# Single-residue swaps in a minibinder against a MADF domain-containing protein

The target was a MADF domain-containing protein from Araneoidea.

Target sequence: MINSETLIALVHSNPELWDVGNMNYPNKSRRLKAWVCIAEKLGVTVEAAKSRWTNLRDLFRRELKKTLRMVKETGDPNAHEPRWRHFKSMLYLKDQMAKYETANCLQYDESLYPQTILGEP

Starting binder sequence: SKRLRKGKRALKRHLRIVKRAKKYADELDEDQFYQYYKTLDDILEFVGLKELTKEVEAIIDEGVFDAETLERFIEIIEEAIEEVEAAQ

Backbone model:
């Protein structure tokens, strides 16, 4: 079981994984090195760490989209309080994700659920 | 009606997924439960079922993450399918 807050903090510490303005953002070797380091610290495979991160990022994206939509519709920056406990910890991603389309709740893949993590002992 | 048809397909797909997840509920953590809640919340908003959206949100606010929670989501999904079918 991967601790979500620890993973979020580790990715934050490796800007090449999330900051498009980082000079190593397009560098596949540096990104892989970062994932190897994160996976070692978590005691999991790179695939498991990446899969968990993909899931957390999707949850953050969905909550951010709803929050921004509610602010736009009401003019109140506090119109929506996200329920997800990790939302604030992931706010460092906000500017990279502010450009987005309306949430498409009908467009999801079972691999985005943690069943690749969930269904494995 | 195009929206309702898409919504019904999404509800039926999510029903299958949540029923499978219920079998392994003891192996799920809070973030994994949140994924099932969030997908359902999004579908219900898409099809315009605001009262059911409020019910789902109240369930997640109770903070209980077990097989019964997933069963309650299943019941809401089944009710949502019926409401969408009645509206077609």
């Amino acid at each position: 079981m991967i601790n979500s807050e620890t993973l979020i903090a580790l990715v934050h510490s490796n800007p090449e994984l999330w900051d498009v303005g980082n000079m190593n953002y397009p560098n596949k070797s540096r990104r892989l090195k970062a994932w190897v380091c994160i996976a070692e610290k978590l005691g999991v495979t790179v695939e498991a760490a990446k899969s968990r991160w993909t899931n957390l990022r999707d949850l953050f994206r969905r909550e951010l989209k709803k929050t921004l939509r509610m602010v736009k519709e009401t003019g109140d920056p506090n119109a929506h309080e996200p329920r997800w406990r990790h939302f604030k910890s992931m706010l460092y991603l906000k500017d990279q994700m502010a450009k987005y389309e309306t949430a498409n709740c009908l467009q999801y893949d079972e691999s985005l659920y943690p069943q690749t993590i969930l269904g494995e002992p | 009606s195009k929206r309702l048809r898409k919504g019904k397909r999404a509800l039926k797909r999510h029903l299958r997924i949540v029923k499978r997840a219920k079998k392994y509920a003891d192996e799920l953590d809070e973030d994994q439960f949140y994924q099932y809640y969030k997908t359902l919340d999004d579908i219900l908003e898409f099809v315009g079922l605001k009262e059911l959206t409020k019910e789902v949100e109240a369930i997640i606010d109770e903070g209980v993450f077990d097989a019964e929670t997933l069963e309650r989501f299943i019941e809401i999904i089944e009710e949502a399918i019926e409401e969408v079918e009645a509206a077609q």

Every structure and binding outcome below was predicted by computation, and none was measured.

## Round 1: D31K

The swap D31K, in the binder's second helix, was predicted to impair binding relative to the starting design. D31 had formed a salt bridge with target R52 and hydrogen bonds with target S4, W84 and H86. The lysine variant could not be placed reliably on the target. Reversing the charge probably turned the attraction to R52 into repulsion and removed a hydrogen-bond acceptor. The starting design remained the parent, the best design so far and the basis for the next swap.

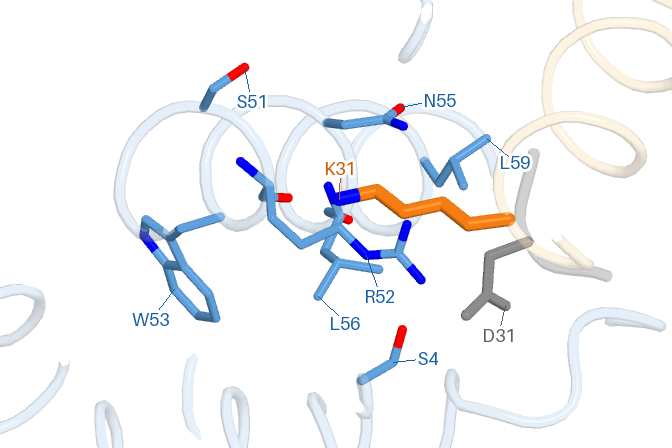
D31K, overlaid on the parent's pose near target S4, R52 and N55, with the old side chain in gray, the new one in orange and target residues in blue. Throughout, dashed lines are the polar contacts of just the one model drawn; only those that persist from model to model count as bonds in the text.

## Round 2: Q32D

Q32D, at the next position in helix 2, left predicted binding about the same and was not kept. Q32 had rested against target P114 and L118, whereas D32 touched only P114. The binder shifted, and its D29 traded a salt bridge with target R52 for one with R85. Binder E30 lost its own bridge to R85, and binder R13 gained one to target E110. These gains and losses may have offset each other.

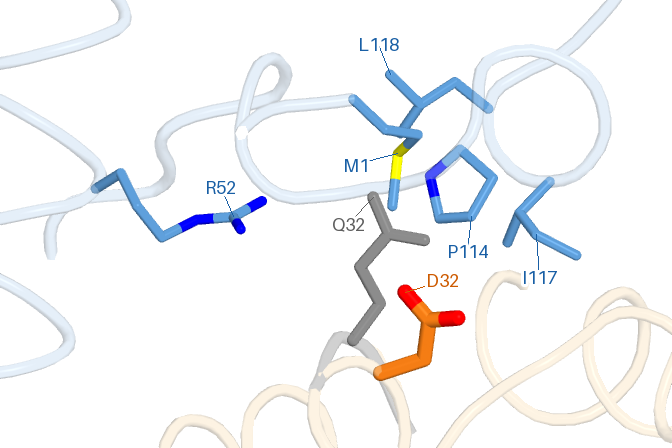
Q32D beside target R52, P114, I117 and L118.

## Round 3: Y37D

With Y37D in helix 2, the design performed on a par with the parent in silico. The tyrosine had only grazed target R83. In a shifted pose, the aspartate formed a salt bridge with target K66 but also sat near the negative charge of target E63, which plausibly canceled the benefit. The parent kept Y37.

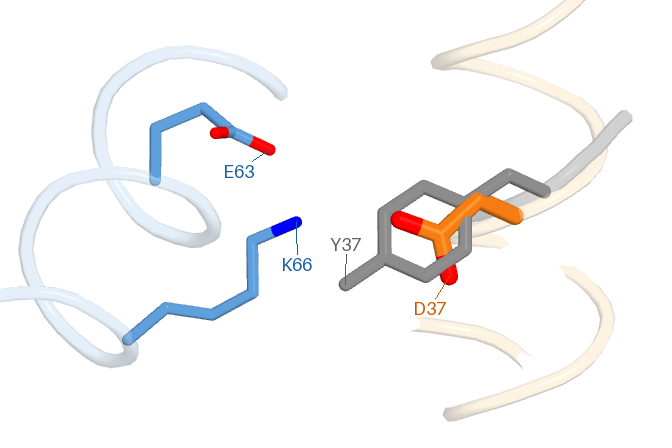
Y37D near target E63 and K66, with the parent overlaid on the variant's pose.

## Round 4: Q32V

The helix 2 swap Q32V was computed to be unfavorable and was discarded. Where glutamine had contacted target P114 and L118, valine gave no dependable model of the complex. Since aspartate had been tolerated here, the position may prefer a polar side chain, or the branched valine may have suited the helix poorly.

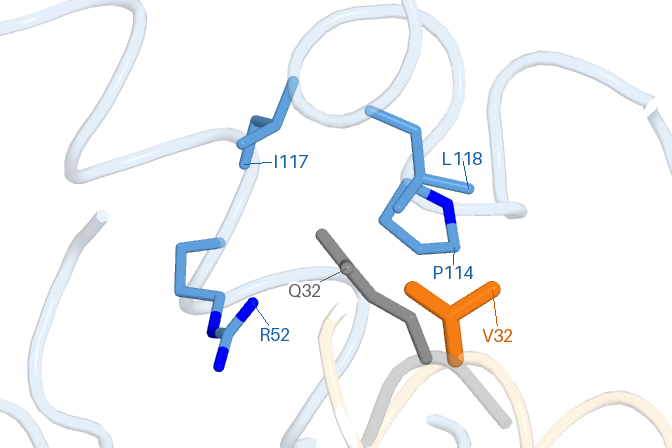
Q32V, overlaid on the parent's pose near target P114, I117 and L118.

## Round 5: D61E

The variant carrying D61E, in helix 3, was predicted to bind more weakly, so D61 stayed. The aspartate had lain against target R83 and formed a salt bridge with it, while the variant's binding mode was uncertain. Glutamate keeps the charge and adds only a methylene group, which suggested that side-chain length mattered, although the contacts could not show why.

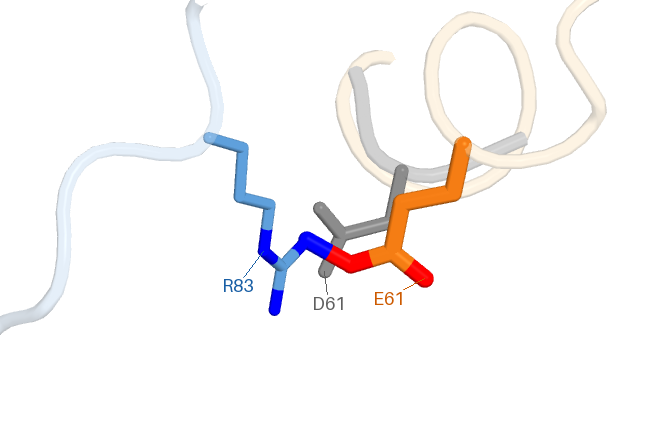
D61E next to target R83.

## Round 6: K38S

K38S, in helix 2, was predicted to improve binding. K38 had packed against target R62 and E63 and paired with the charge of E63, but it also lay close to positively charged target K66. S38 instead hydrogen-bonded to R62. In helix 1, binder K6 gained a hydrogen bond to the backbone of target L106, and binder R13 gained packing and a salt bridge with target E110.

Removing a positive charge from the neighborhood of R62 and K66 may have been worth more than the lost bridge to E63. The K38S design became the parent.

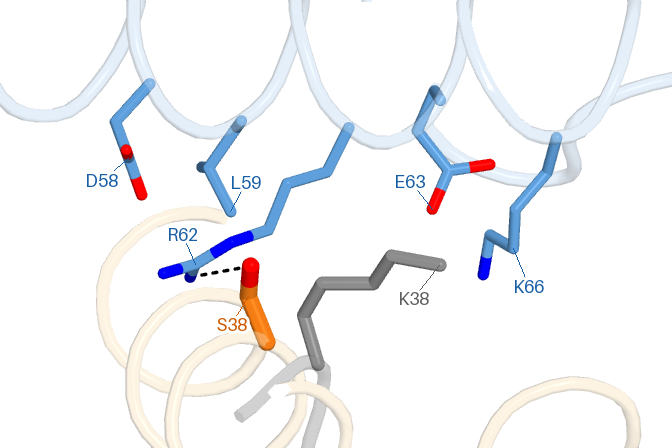
K38S among target L59, R62, E63 and K66.

## Round 7: Q35M

Q35M, also in helix 2, underperformed the new parent in silico and was dropped. Q35 had hydrogen-bonded to target D58 while fitting against target L59, L112 and Y113. No trustworthy pose emerged for the variant. Methionine is similar in size to glutamine but lacks its amide, so the site probably needed hydrogen bonding as well as nonpolar contact.

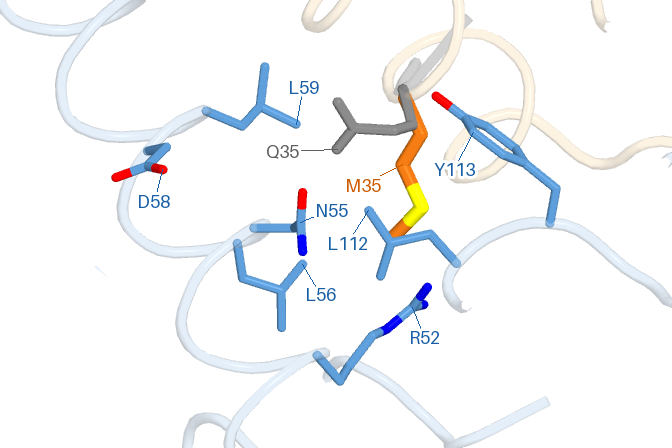
Q35M among target D58, L59, L112 and Y113.

## Round 8: R13F

In helix 1, R13F was predicted to impair binding severely. R13 had lain along target Y108 and E110, forming a salt bridge with the latter, and with phenylalanine the binder's placement became unreliable. An aromatic ring could in principle pack against Y108, but it cannot complement the charge of E110, which likely contributed to the loss. R13 was retained.

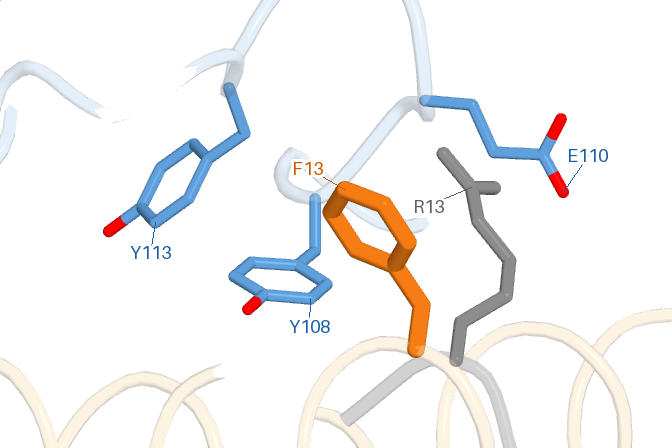
R13F beside target Y108, E110 and Y113.

## Round 9: D29N

D29N, in the loop before helix 2, was computed to be neutral and was not adopted. D29 had formed a salt bridge with target R52, whereas N29 made no lasting contact with the target. Elsewhere, binder Y37 gained a hydrogen bond to target E63 and binder D41 a salt bridge to target R62, while binder Q35 lost its hydrogen bond to target D58. The bridge from position 29 appeared dispensable, perhaps because binder D31 also engaged R52.

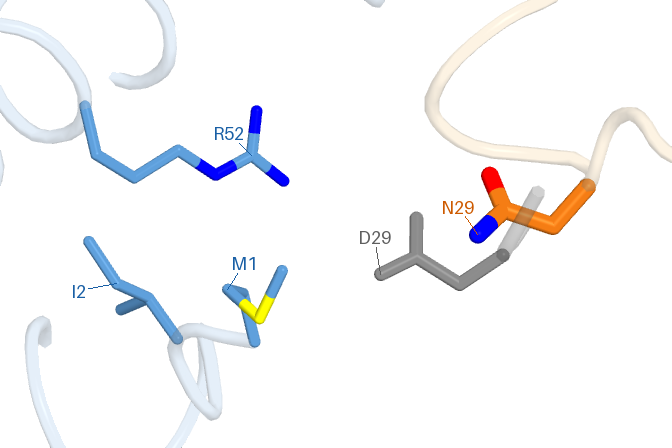
D29N near target M1, I2 and R52.

## Round 10: G63W

Predicted binding was essentially unchanged by G63W, in the loop after helix 3. The glycine had made no consistent contact, and the tryptophan reached target R83, but binder Y36 lost its contact with target I117. The added bulk brought no apparent net benefit, and the parent kept G63.

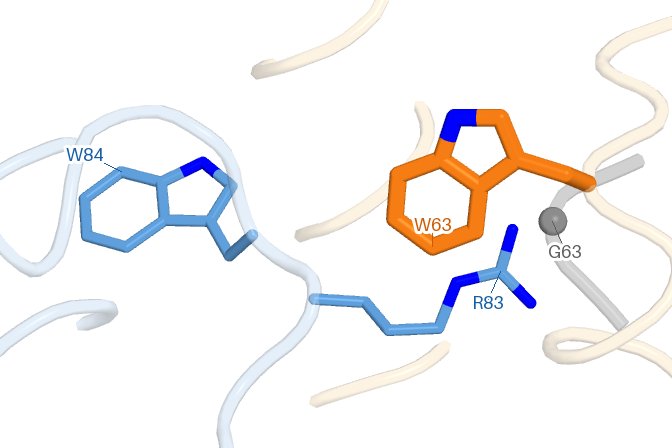
G63W beside target R83 and W84.

## Round 11: D29S

The loop swap D29S roughly matched the parent in silico and was set aside. Like asparagine, serine gave up the salt bridge to target R52 and found no stable partner. Helix 2 again adjusted its contacts, with binder Y37 gaining target R62 and E63 and binder Q35 losing target D58 and L59. This supported the inference that position 29 did not need a negative charge.

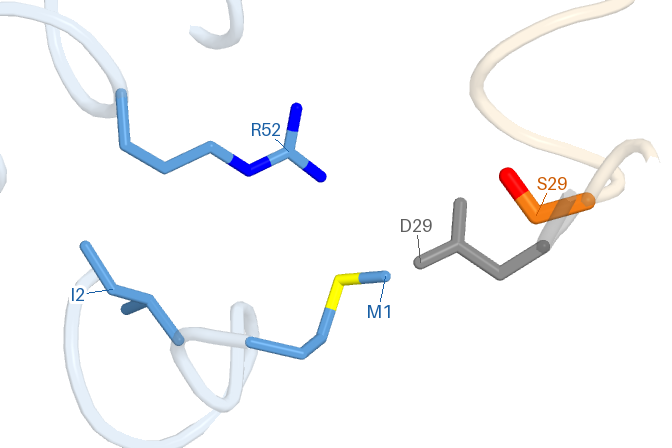
D29S near target M1, I2 and R52.

## Round 12: E45L

E45L, toward the end of helix 2, had little effect on predicted binding and was not carried forward. Glutamate and leucine both merely brushed target R69, which may explain the indifference to charge in this parent. Binder Q35 switched its hydrogen bond from target D58 to R62, and binder D42 lost its salt bridge with that arginine.

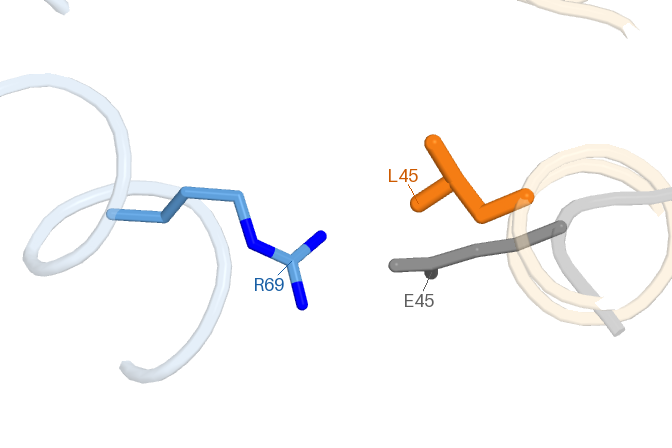
E45L next to target R69.

## Round 13: R20Q

The helix 1 variant R20Q was predicted to bind about as tightly as the parent. R20 had hydrogen-bonded to the backbone of target T116 and I117 and lain against I117 and G119. Q20 preserved only the packing with I117, while binder F46 picked up a contact with target C105. The arginine's backbone hydrogen bonds thus seemed to add little. The parent was unchanged.

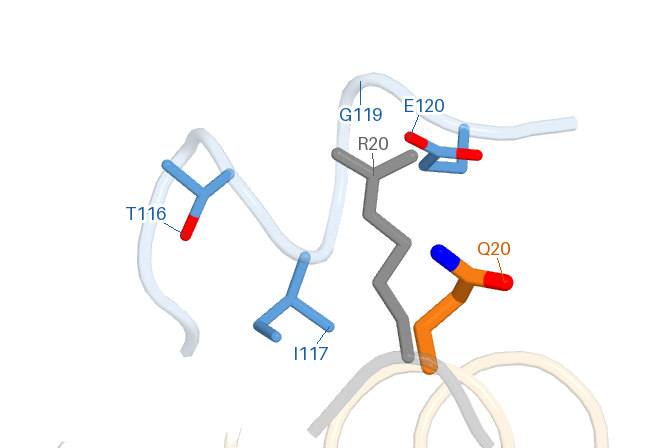
R20Q beside target T116, I117 and G119.

## Round 14: S38Y

S38Y, in helix 2, outperformed the parent in silico by a wide margin. Serine had offered only a hydrogen bond to target R62. Tyrosine packed against target L59, R62 and E63 and hydrogen-bonded to E63. Binder Y24, D31 and Q32 gained contacts with target T116, L59 and P114, respectively, although D31 lost its hydrogen bonds to target S4 and H86, and binder Y34 lost contact with L59.

Taken together, the residues tried at position 38 suggested a site suited to a large, uncharged side chain with a polar tip. Lysine had reached E63 but brought a positive charge near target K66, and serine had avoided that charge but filled little space. Tyrosine apparently combined their advantages. It replaced serine in the parent.

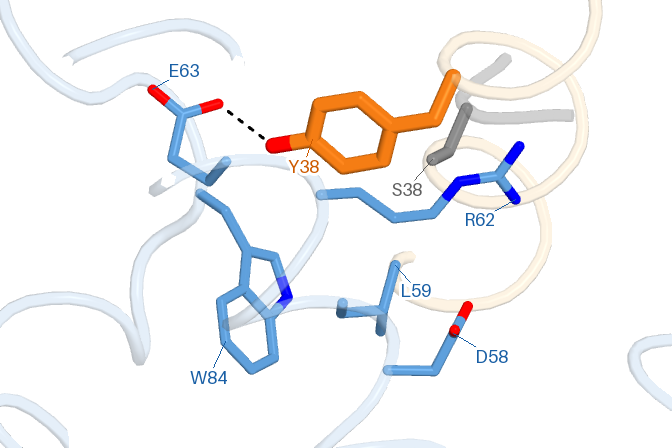
S38Y among target L59, R62, E63 and W84.

## Round 15: E57W

With E57W in helix 3, the design was predicted to bind more tightly. In the parent, E57 had made only glancing contact with target K66 and H80, whereas W57 settled against target K66 and M70. The backbones of binder Q35 and D61 gained hydrogen bonds to target Y113 and R83, respectively. Binder D41 lost its salt bridge to K66, and D61 its packing with R83.

The broad indole ring probably helped by covering the methionine and the aliphatic part of the lysine, a surface that glutamate had left largely unused. W57 joined Y38 in the parent.

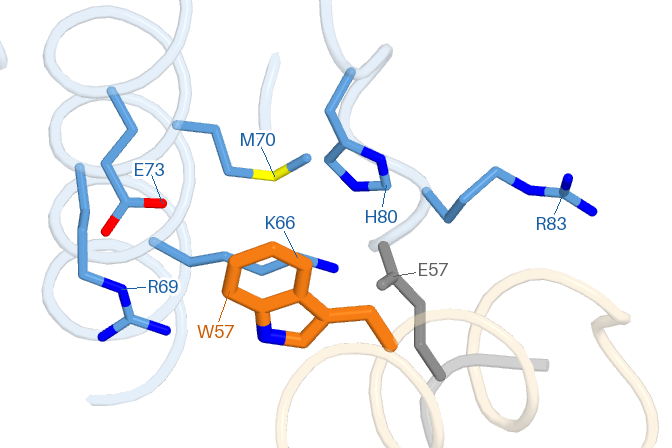
E57W near target K66, M70, H80 and R83.

## Round 16: D31S

D31S, in helix 2, was computed to be strongly unfavorable and was rejected. D31 had formed a salt bridge with target R52, hydrogen-bonded to target W84 and touched target L59. S31 hydrogen-bonded only to target N55. The pose shifted, and in helix 1, binder K6, R13 and H14 lost contacts with target L106, E110 and Y108, respectively. Binder D29 formed a bridge to R52, but this did not make up for the losses. Since both lysine and serine had underperformed at position 31, the carboxylate there probably helped to hold the binder in place.

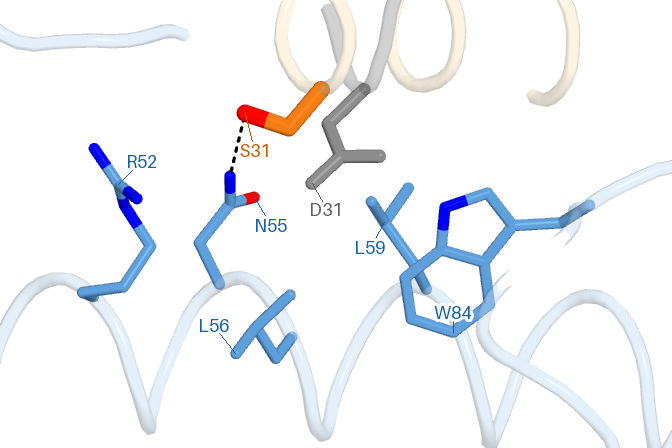
D31S among target R52, N55, L59 and W84.

## The final design

The best design overall came from round 15 and differed from the start by K38Y, reached by way of serine, and E57W. It was predicted to bind far more tightly than the starting design, and its interface was modeled with confidence.

Final binder sequence: SKRLRKGKRALKRHLRIVKRAKKYADELDEDQFYQYYYTLDDILEFVGLKELTKEVWAIIDEGVFDAETLERFIEIIEEAIEEVEAAQ

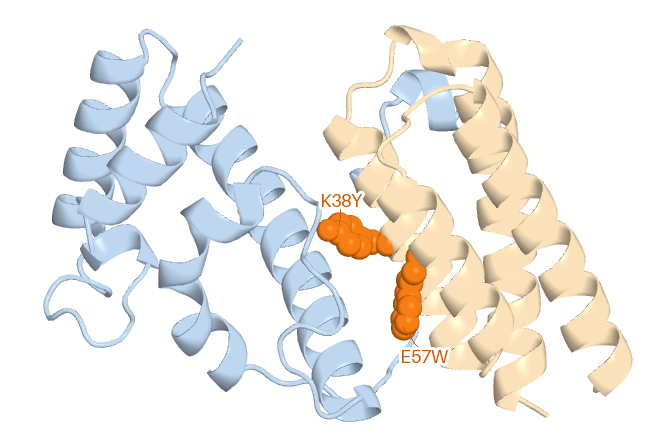
The final complex, with the target in pale blue, the binder in pale orange and the side chains changed by K38Y and E57W as orange spheres.

## What the target wants from a binder

The predictions favored a binder whose second helix lay along the target's helical stretch from R52 to R69. Binder position 31 did best with aspartate, facing target R52 and W84. Position 35 favored glutamine, which in the final model hydrogen-bonded to target N55, D58 and R62. Position 38 favored tyrosine, an uncharged ring that packed against target L59 and R62 and offered a hydroxyl to target E63. On the flanking helices, the models favored arginine at position 13 against target Y108 and E110, tryptophan at 57 against target K66 and M70, and the short aspartate at 61 near target H80 and R83.

The predictions argued against removing or reversing the charge at binder position 31, placing lysine at 38, lengthening the acid at 61, or exchanging the polar residues at 13, 32 and 35 for the nonpolar ones tried. Positions 20, 29, 37, 45 and 63 tolerated the tested swaps without benefit, as did position 32 with aspartate. Neither a new salt bridge nor a larger side chain was enough by itself. Predicted binding was best when the key polar contacts were preserved and aromatic side chains covered the target surface from L59 to M70.